# Editing an antibody Fv against a MoaD/ThiS family protein

The binder covers a surface where hydrophobic strand and loop residues lie beside arginine and lysine side chains. The target is a MoaD/ThiS family protein from an Aerophobetes bacterium, possibly just one domain of it.

Target: MKVKVQLRLLKVNDDVEIELKESSTIRHLLEKLVSIYGDDLKKLIYSTRQRFGVMAIVNGERSKLDQKLKHKDELLLILPVVGG

Starting Fv: VH: QVHLQQSGAELMKPGASVKISCKATGYTFTDGILEWVKQRPGHGLEWLGEILPQIGFTHYNEKFKGKATFTTDTSSNTAYMQLSSLTSEDSAVYYCSRFDNSAGEYYWGQGTSVTVSS VL: DIVMTQATPSIPVTPGESVSISCRSNKSPEDEPFYSDFYWFLQRPGQSPRLLIFRVSDRGSGVPDRFSGSGSGTAFTLRISRVEAADVGIYFCLQTDPVQATFGAGTKLELK

Predicted structure:
Amino acid sequence: MKVKVQLRLLKVNDDVEIELKESSTIRHLLEKLVSIYGDDLKKLIYSTRQRFGVMAIVNGERSKLDQKLKHKDELLLILPVVGG
Amino acid sequence: QVHLQQSGAELMKPGASVKISCKATGYTFTDGILEWVKQRPGHGLEWLGEILPQIGFTHYNEKFKGKATFTTDTSSNTAYMQLSSLTSEDSAVYYCSRFDNSAGEYYWGQGTSVTVSS
Amino acid sequence: DIVMTQATPSIPVTPGESVSISCRSNKSPEDEPFYSDFYWFLQRPGQSPRLLIFRVSDRGSGVPDRFSGSGSGTAFTLRISRVEAADVGIYFCLQTDPVQATFGAGTKLELK
């Protein structure tokens, strides 16, 4: 299956289509994106304590890591965190 | 230096709509999520949902879908919450709030009292 | 849905005492470690809430070290050593995950 991903992160700002196995979850997508964009994305997604990171929006709704994706799902990955 | 300034108290009749504001200063308004919270005596604090002003994304507590609507005006650094079809259950203090994880700060507006009388 | 329980509605204290405030969840933040968090707040009479603790145990900016948070699984504790008069008010916990946020009902700390 294929999903469309909008990346709106600090150093990673891109629109991509990603091919995934059937029954893939958001966790699987994030792992694949890290393999493509490397450490810059990994540090944003996997922050210290795992309670800070990228906001994932699937078809306009907030999502959890174990949510299964469907063919032609549209994802937005965006950093909601601000510097103070 | 971060400050969330809310609009003043509202006295409303059942069935009306009200729109309250939250003006943000001391940070880049389009950076990060702004939240809305309801506080009633006897019912504690209830999270109403959030808005990301950068893209206008909203996410609502299911209980309040159709009751509350969030918008922003980025030219004035102001968030708005509209409550529709007011009933006595909507009488509460409403807060806007924002967590900054890197600063370890949770900012709250001063609260806006909404009173719905029949 | 996340349900937060603060079983004790009020705790009377004498200044200088230490006190613990408990919060229980039906769902561990560890079940969704990505985007989840756990907080403690103090609301003094007539004021907005103030952050005390985030990430279970991290103190907020400017929060004295006599406030400490701990917890694991579904049980969480805020400890206040050497309570002061300024510590009176309502303490509540908050748990968040990517799709929801739920407050505890609060525990009032009051002077004897």

Numbering runs sequentially along each chain and follows no antibody scheme. All structures and binding outcomes here are computer predictions, not measurements. Each candidate is made from, and compared with, the working design, the best so far.

## Heavy-chain N101->D and light-chain Y39->W

This candidate is predicted to associate more readily than the starting Fv and becomes the working design. In CDR-H3, heavy-chain 101 trades packing on target F52 for a hydrogen bond to target Q50. Light-chain 39, previously without steady contact, now packs on F52, as does heavy-chain E35, while heavy-chain L52 leaves target I78. Tryptophan's larger ring plausibly helps cover the phenylalanine, though either edit could be responsible.

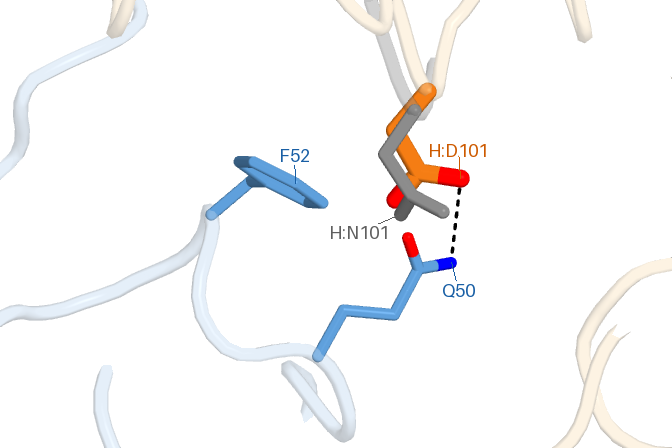
Heavy-chain N101->D beside target Q50 and F52, with the old side chain gray, the new one orange and target residues blue. Here and below, any dashes link polar atoms that lie close in one sampled model; the discussion ignores those that don't recur across predictions.

## Heavy-chain S102->N and light-chain V99->L

This pair is worth a look because it barely moves predicted binding, and the working design stands. Heavy-chain 102 has no steady contact either way. In CDR-L3, leucine packs on target R62, S63 and K64 just as valine does, suggesting room for a slightly longer aliphatic side chain.

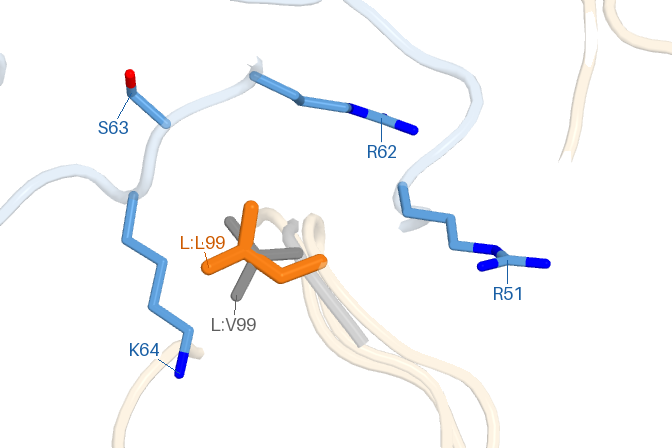
Light-chain V99->L beside target R51, R62, S63 and K64.

## Heavy-chain G32->Y and F57->E, light-chain V99->W and Q100->D

In this candidate, the modelled interaction is greatly weakened, and no reliable pose emerges. In the working design, heavy-chain G32 hydrogen-bonds backbone to backbone with target P80, and heavy-chain F57 lies on target M55, I57, E61 and R62. Tyrosine may crowd the first site, while glutamate puts charge on the second site's hydrophobic residues.

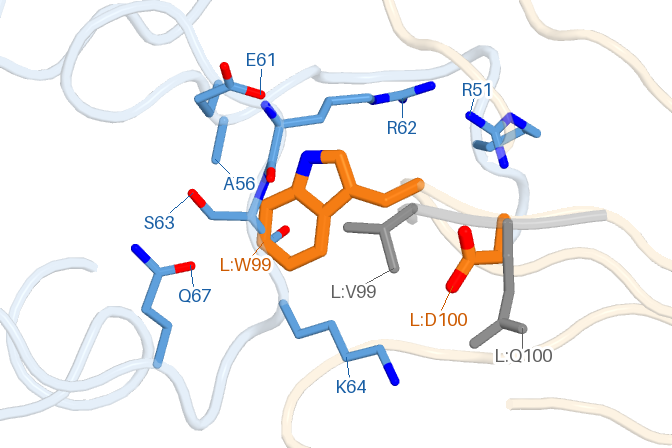
Light-chain V99->W and Q100->D, overlaid on the earlier pose near target R51 and R62 to K64.

## Heavy-chain D31->A, G32->F and E50->Q, light-chain F54->H

This candidate is expected to associate far less readily, and its placement is uncertain. Heavy-chain E50 in CDR-H2 forms salt bridges with target R51 and R62, which neutral glutamine cannot do. A ring again replaces heavy-chain G32. The other edited positions have little or no target contact.

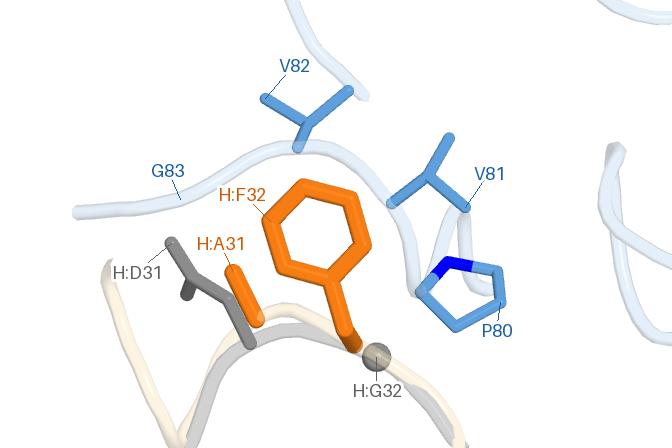
Heavy-chain D31->A and G32->F beside target P80, V81, V82 and G83.

## Heavy-chain L52->I and D101->E, light-chain A101->Y

These edits sharply impair predicted binding. Heavy-chain 52 keeps target M55 but loses P80, and the longer acid at heavy-chain 101 loses the hydrogen bond to target Q50. The light-chain tyrosine packs against and hydrogen-bonds to target R51, but heavy-chain I33, E35 and W47 all lose contacts. One good local fit may come at its neighbors' expense.

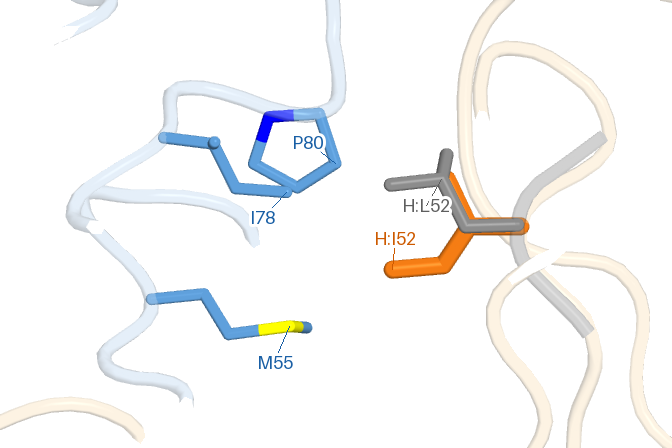
Heavy-chain L52->I beside target M55, I78 and P80.

## Heavy-chain F99->L and Y106->F, light-chain Q100->T

Here the computed interaction is weakened. In CDR-H3, L99 still packs on target F52, but position 106 loses its slight contact there, and light-chain W39 comes away too. Light-chain T100 gains a backbone hydrogen bond to target R51, while heavy-chain W47 leaves that arginine. Thinner aromatic cover around F52 is a plausible cause.

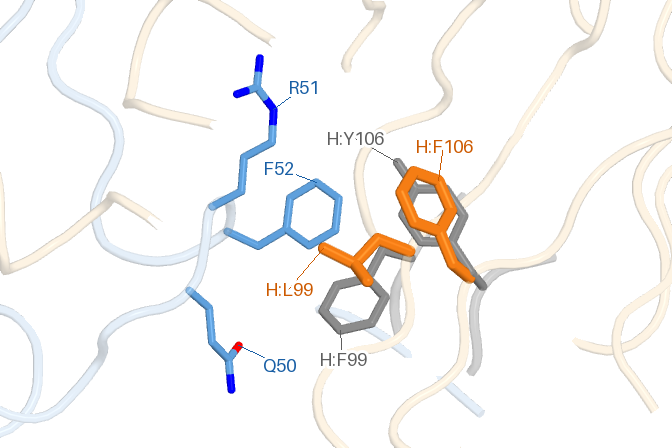
Heavy-chain F99->L and Y106->F beside target Q50, R51 and F52.

## Heavy-chain Q54->L, light-chain D97->Y and V99->D

This candidate is predicted to associate much less readily, with no dependable pose. Heavy-chain Q54 only grazes the target. The CDR-L3 edits remove D97's salt bridge with target K64 and put a charge where V99 packs, so either added bulk or lost packing could matter.

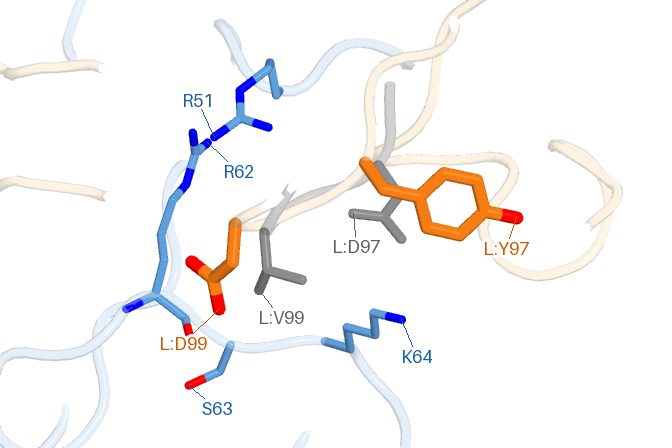
Light-chain V99->D and D97->Y, overlaid on the earlier pose near target R51, R62, S63 and K64.

## Heavy-chain T58->S, light-chain F34->Y, F38->L and D97->N

This set improves predicted binding and becomes the working design. In CDR-L1, position 34 leaves target Y46 and L65 and just brushes R49. Light-chain N97 gives up the salt bridge to target K64, but light-chain E32 takes it over, and heavy-chain L52 regains target I78. The other edited residues make no steady contact. An acid at light-chain 97 appears dispensable, though the contacts do not clearly explain the gain.

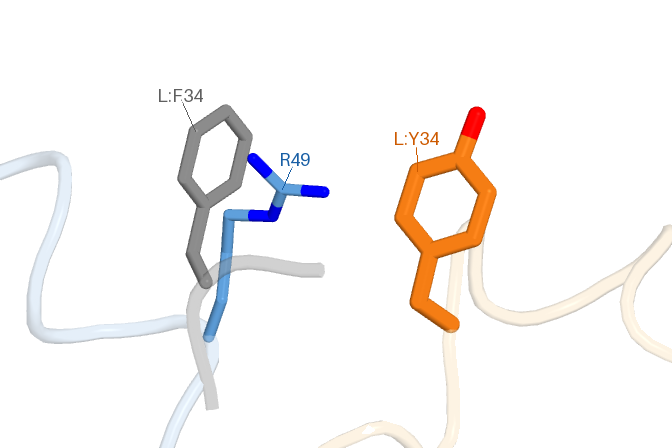
Light-chain F34->Y near target R49, with the old binder overlaid on the new pose.

## Heavy-chain F57->K, light-chain Y34->S, P98->S and V99->L

In this candidate, the modelled interaction is severely weakened and the pose is unresolved. Lysine replaces the heavy-chain ring with a positive charge near target R62. Light-chain P98 packs on target R49 and bonds through its backbone to R62, an arrangement serine may loosen. V99->L, tolerated earlier, is a less likely cause.

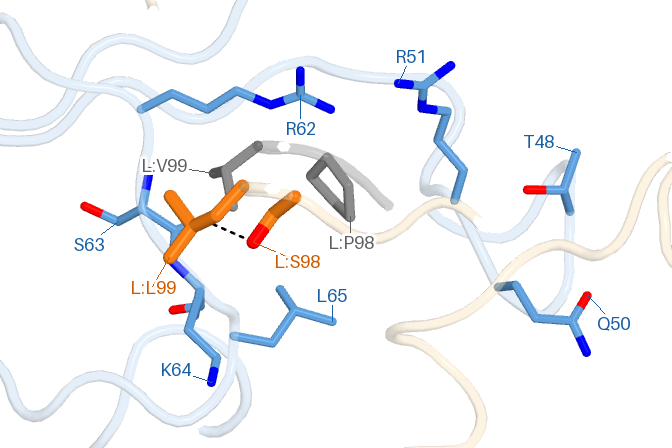
Light-chain P98->S and V99->L near target Q50, R51 and R62 to L65.

## Heavy-chain E50->L and H59->N

This candidate is expected to associate far less readily and has no trustworthy pose. Both CDR-H2 positions engage target R62, E50 by charge and H59 by packing, and E50 also pairs with target R51. Leucine probably leaves these arginines without a nearby countercharge.

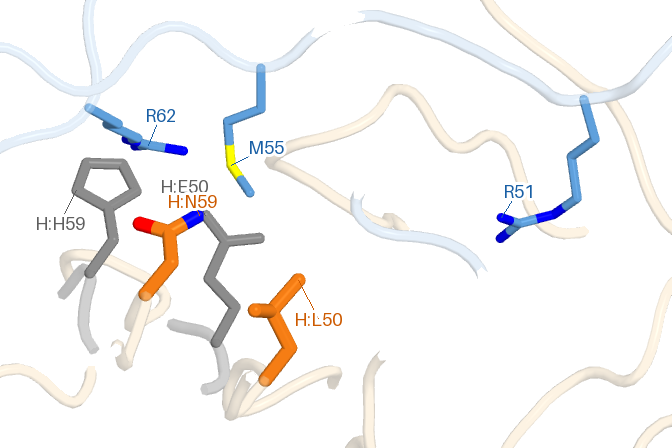
Heavy-chain E50->L and H59->N beside target R51, M55 and R62.

## Heavy-chain F57->L, light-chain D31->P and D37->K

These edits badly impair computed binding, leaving the placement uncertain. Leucine is hydrophobic but lacks the flat face that F57 lays on target M55, I57 and R62. The CDR-L1 aspartates make little or no contact, yet replacing them could reshape the loop or reduce attraction to this basic surface.

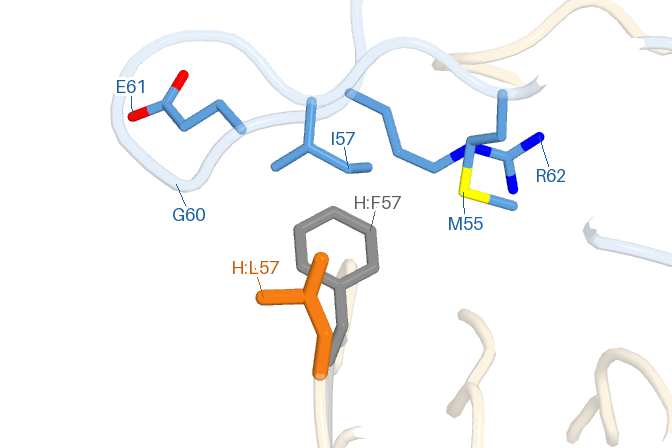
Heavy-chain F57->L beside target M55, I57, G60, E61 and R62.

## Light-chain P29->F, Y35->A and A101->S

In this candidate, the predicted interaction is strengthened, and it becomes the working design. S101 in CDR-L3 adds a hydrogen bond to target R51 with little extra bulk. F29 makes no steady contact, and A35 only skims target R49, yet CDR-L1 seems to resettle: E32 switches its salt bridge from target K64 to R27, and P33 bonds through its backbone to K64. Heavy-chain L52 trades target I78 for M55, and light-chain V99 leaves target R62. No single edit can be credited.

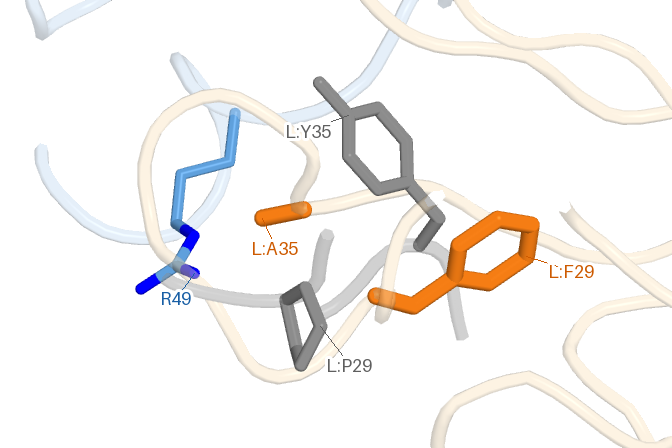
Light-chain Y35->A and P29->F near target R49, with the old binder overlaid on the new pose.

## Heavy-chain Y27->D, L52->M and Y106->F

This candidate is predicted to associate much less readily, without a reliable pose. Methionine may fit target M55 and P80 less snugly than L52, and Y106 packs on target F52 before losing its hydroxyl. Y27 makes no steady contact but could support CDR-H1.

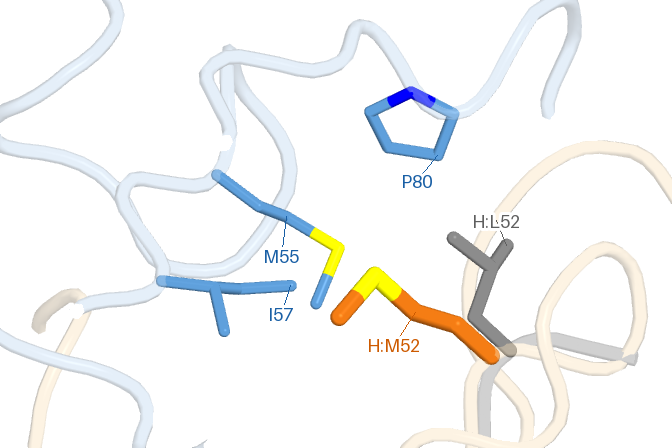
Heavy-chain L52->M, overlaid on the earlier pose near target M55, I57 and P80.

## Heavy-chain L52->W and F57->E, light-chain W39->F and N97->W

This set greatly impairs modelled binding, and no clear pose is found. It brings bulk and charge to the patch around target M55, shrinks the ring against target F52, and enlarges a residue whose backbone bonds to target R51. Any of these could disturb the fit.

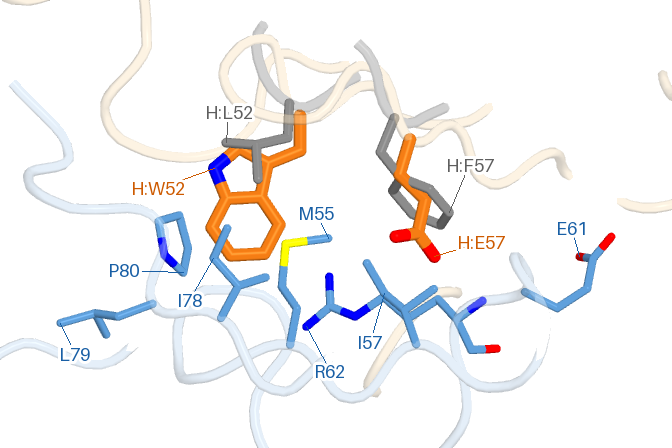
Heavy-chain F57->E and L52->W, overlaid on the earlier pose near target M55, I57, R62 and P80.

## Light-chain E32->D, N97->D and S101->Y

Here the predicted interaction is greatly weakened, and the pose shifts. The shorter D32 loses the salt bridge to target R27, and Y101 loses serine's hydrogen bond to target R51. D97 regains a salt bridge with target K64, but heavy-chain D31, E35 and W47 lose contacts. Restoring that charge pair does not appear to compensate.

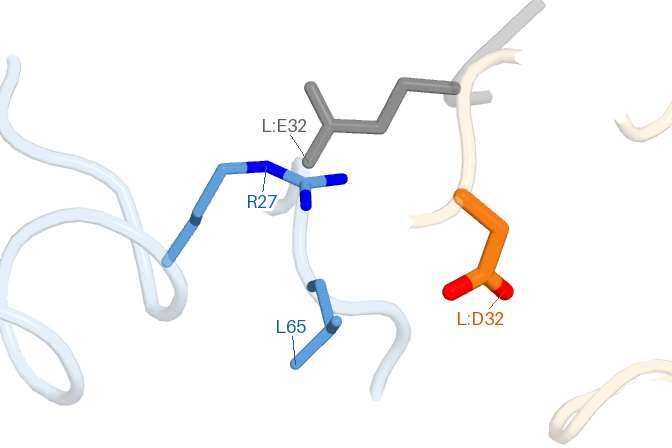
Light-chain E32->D beside target R27 and L65.

## Heavy-chain I33->Q and D100->K, light-chain S101->W

This candidate is expected to associate far less readily, and its pose is uncertain. I33 in CDR-H1 packs on target F52, M55 and P80, a nonpolar setting likely ill-suited to glutamine. Tryptophan may crowd target R51, while the charge reversal at heavy-chain 100 affects no steady contact.

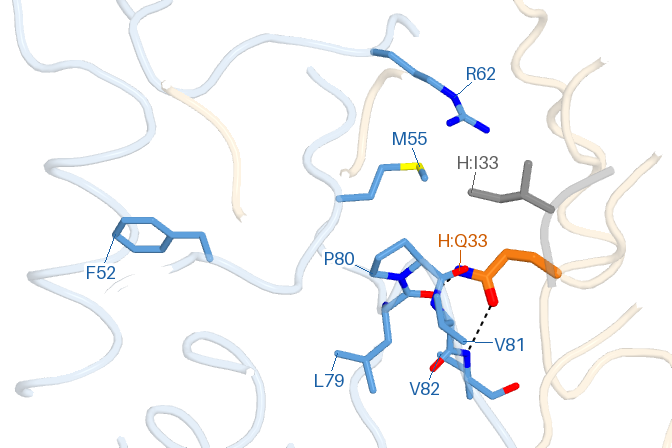
Heavy-chain I33->Q near target F52, M55 and P80.

## Heavy-chain D31->L, light-chain W39->Y and V99->T

These edits strongly impair predicted binding and yield no dependable pose. Each alters a packing residue: heavy-chain D31 on target V81 and V82, light-chain W39 on target F52, and light-chain V99 on target S63 and K64. Reverting to tyrosine may undo the earlier gain at F52.

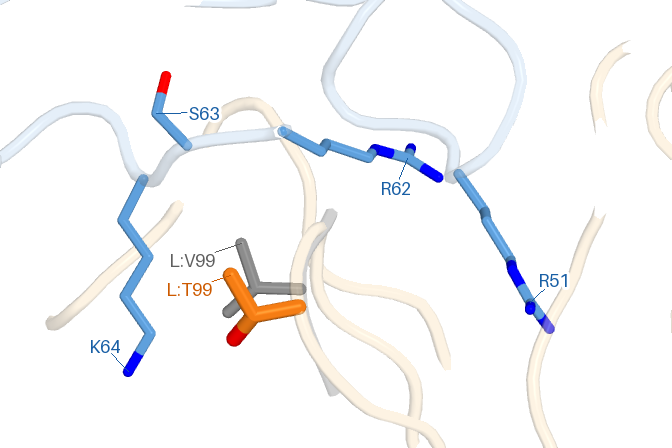
Light-chain V99->T beside target R51, R62, S63 and K64.

## Heavy-chain I33->Y and H59->E

In this candidate, the computed interaction is much weakened, with no settled placement. Tyrosine may be too large for I33's site among target F52, M55 and P80. Glutamate could in principle pair with target R62, but it sacrifices the histidine ring that packs there.

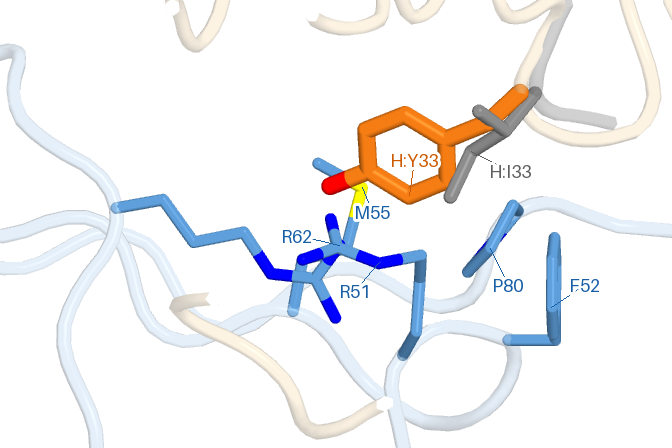
Heavy-chain I33->Y, overlaid on the earlier pose near target R51, F52, M55, R62 and P80.

## The final design

The best design carries heavy-chain T58->S and N101->D with light-chain P29->F, F34->Y, Y35->A, F38->L, Y39->W, D97->N and A101->S. It is predicted to bind far better than the starting Fv, and its interface is modelled with confidence.

Final Fv: VH: QVHLQQSGAELMKPGASVKISCKATGYTFTDGILEWVKQRPGHGLEWLGEILPQIGFSHYNEKFKGKATFTTDTSSNTAYMQLSSLTSEDSAVYYCSRFDDSAGEYYWGQGTSVTVSS VL: DIVMTQATPSIPVTPGESVSISCRSNKSFEDEPYASDLWWFLQRPGQSPRLLIFRVSDRGSGVPDRFSGSGSGTAFTLRISRVEAADVGIYFCLQTNPVQSTFGAGTKLELK

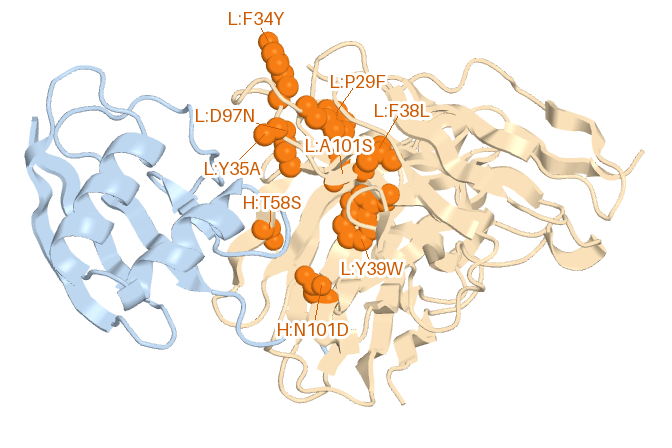
The final complex, with the target pale blue, the binder pale orange and side chains that differ from the start as orange spheres.

## What this target wants

Because edits come in groups, preferences at single positions are inferences. The predictions favor aromatic cover for target F52 from light-chain W39 and heavy-chain F99 and Y106. Around target M55, I57 and P80, they favor branched aliphatic side chains at heavy-chain I33 and L52, and a ring at heavy-chain F57.

On the basic side, they favor an acid at heavy-chain E50 for target R51 and R62, with heavy-chain H59 packing on R62. Light-chain E32 supplies the reach for target R27. CDR-L3 does best keeping its backbone hydrogen bonds, with proline at 98, valine or leucine at 99 and a small hydroxyl at 101.

The changes to avoid are large rings at heavy-chain 32 or light-chain 97 and 101, neutralizing heavy-chain E50, and replacing heavy-chain I33, L52, F57 or H59. Every candidate containing one of these is predicted to bind far worse.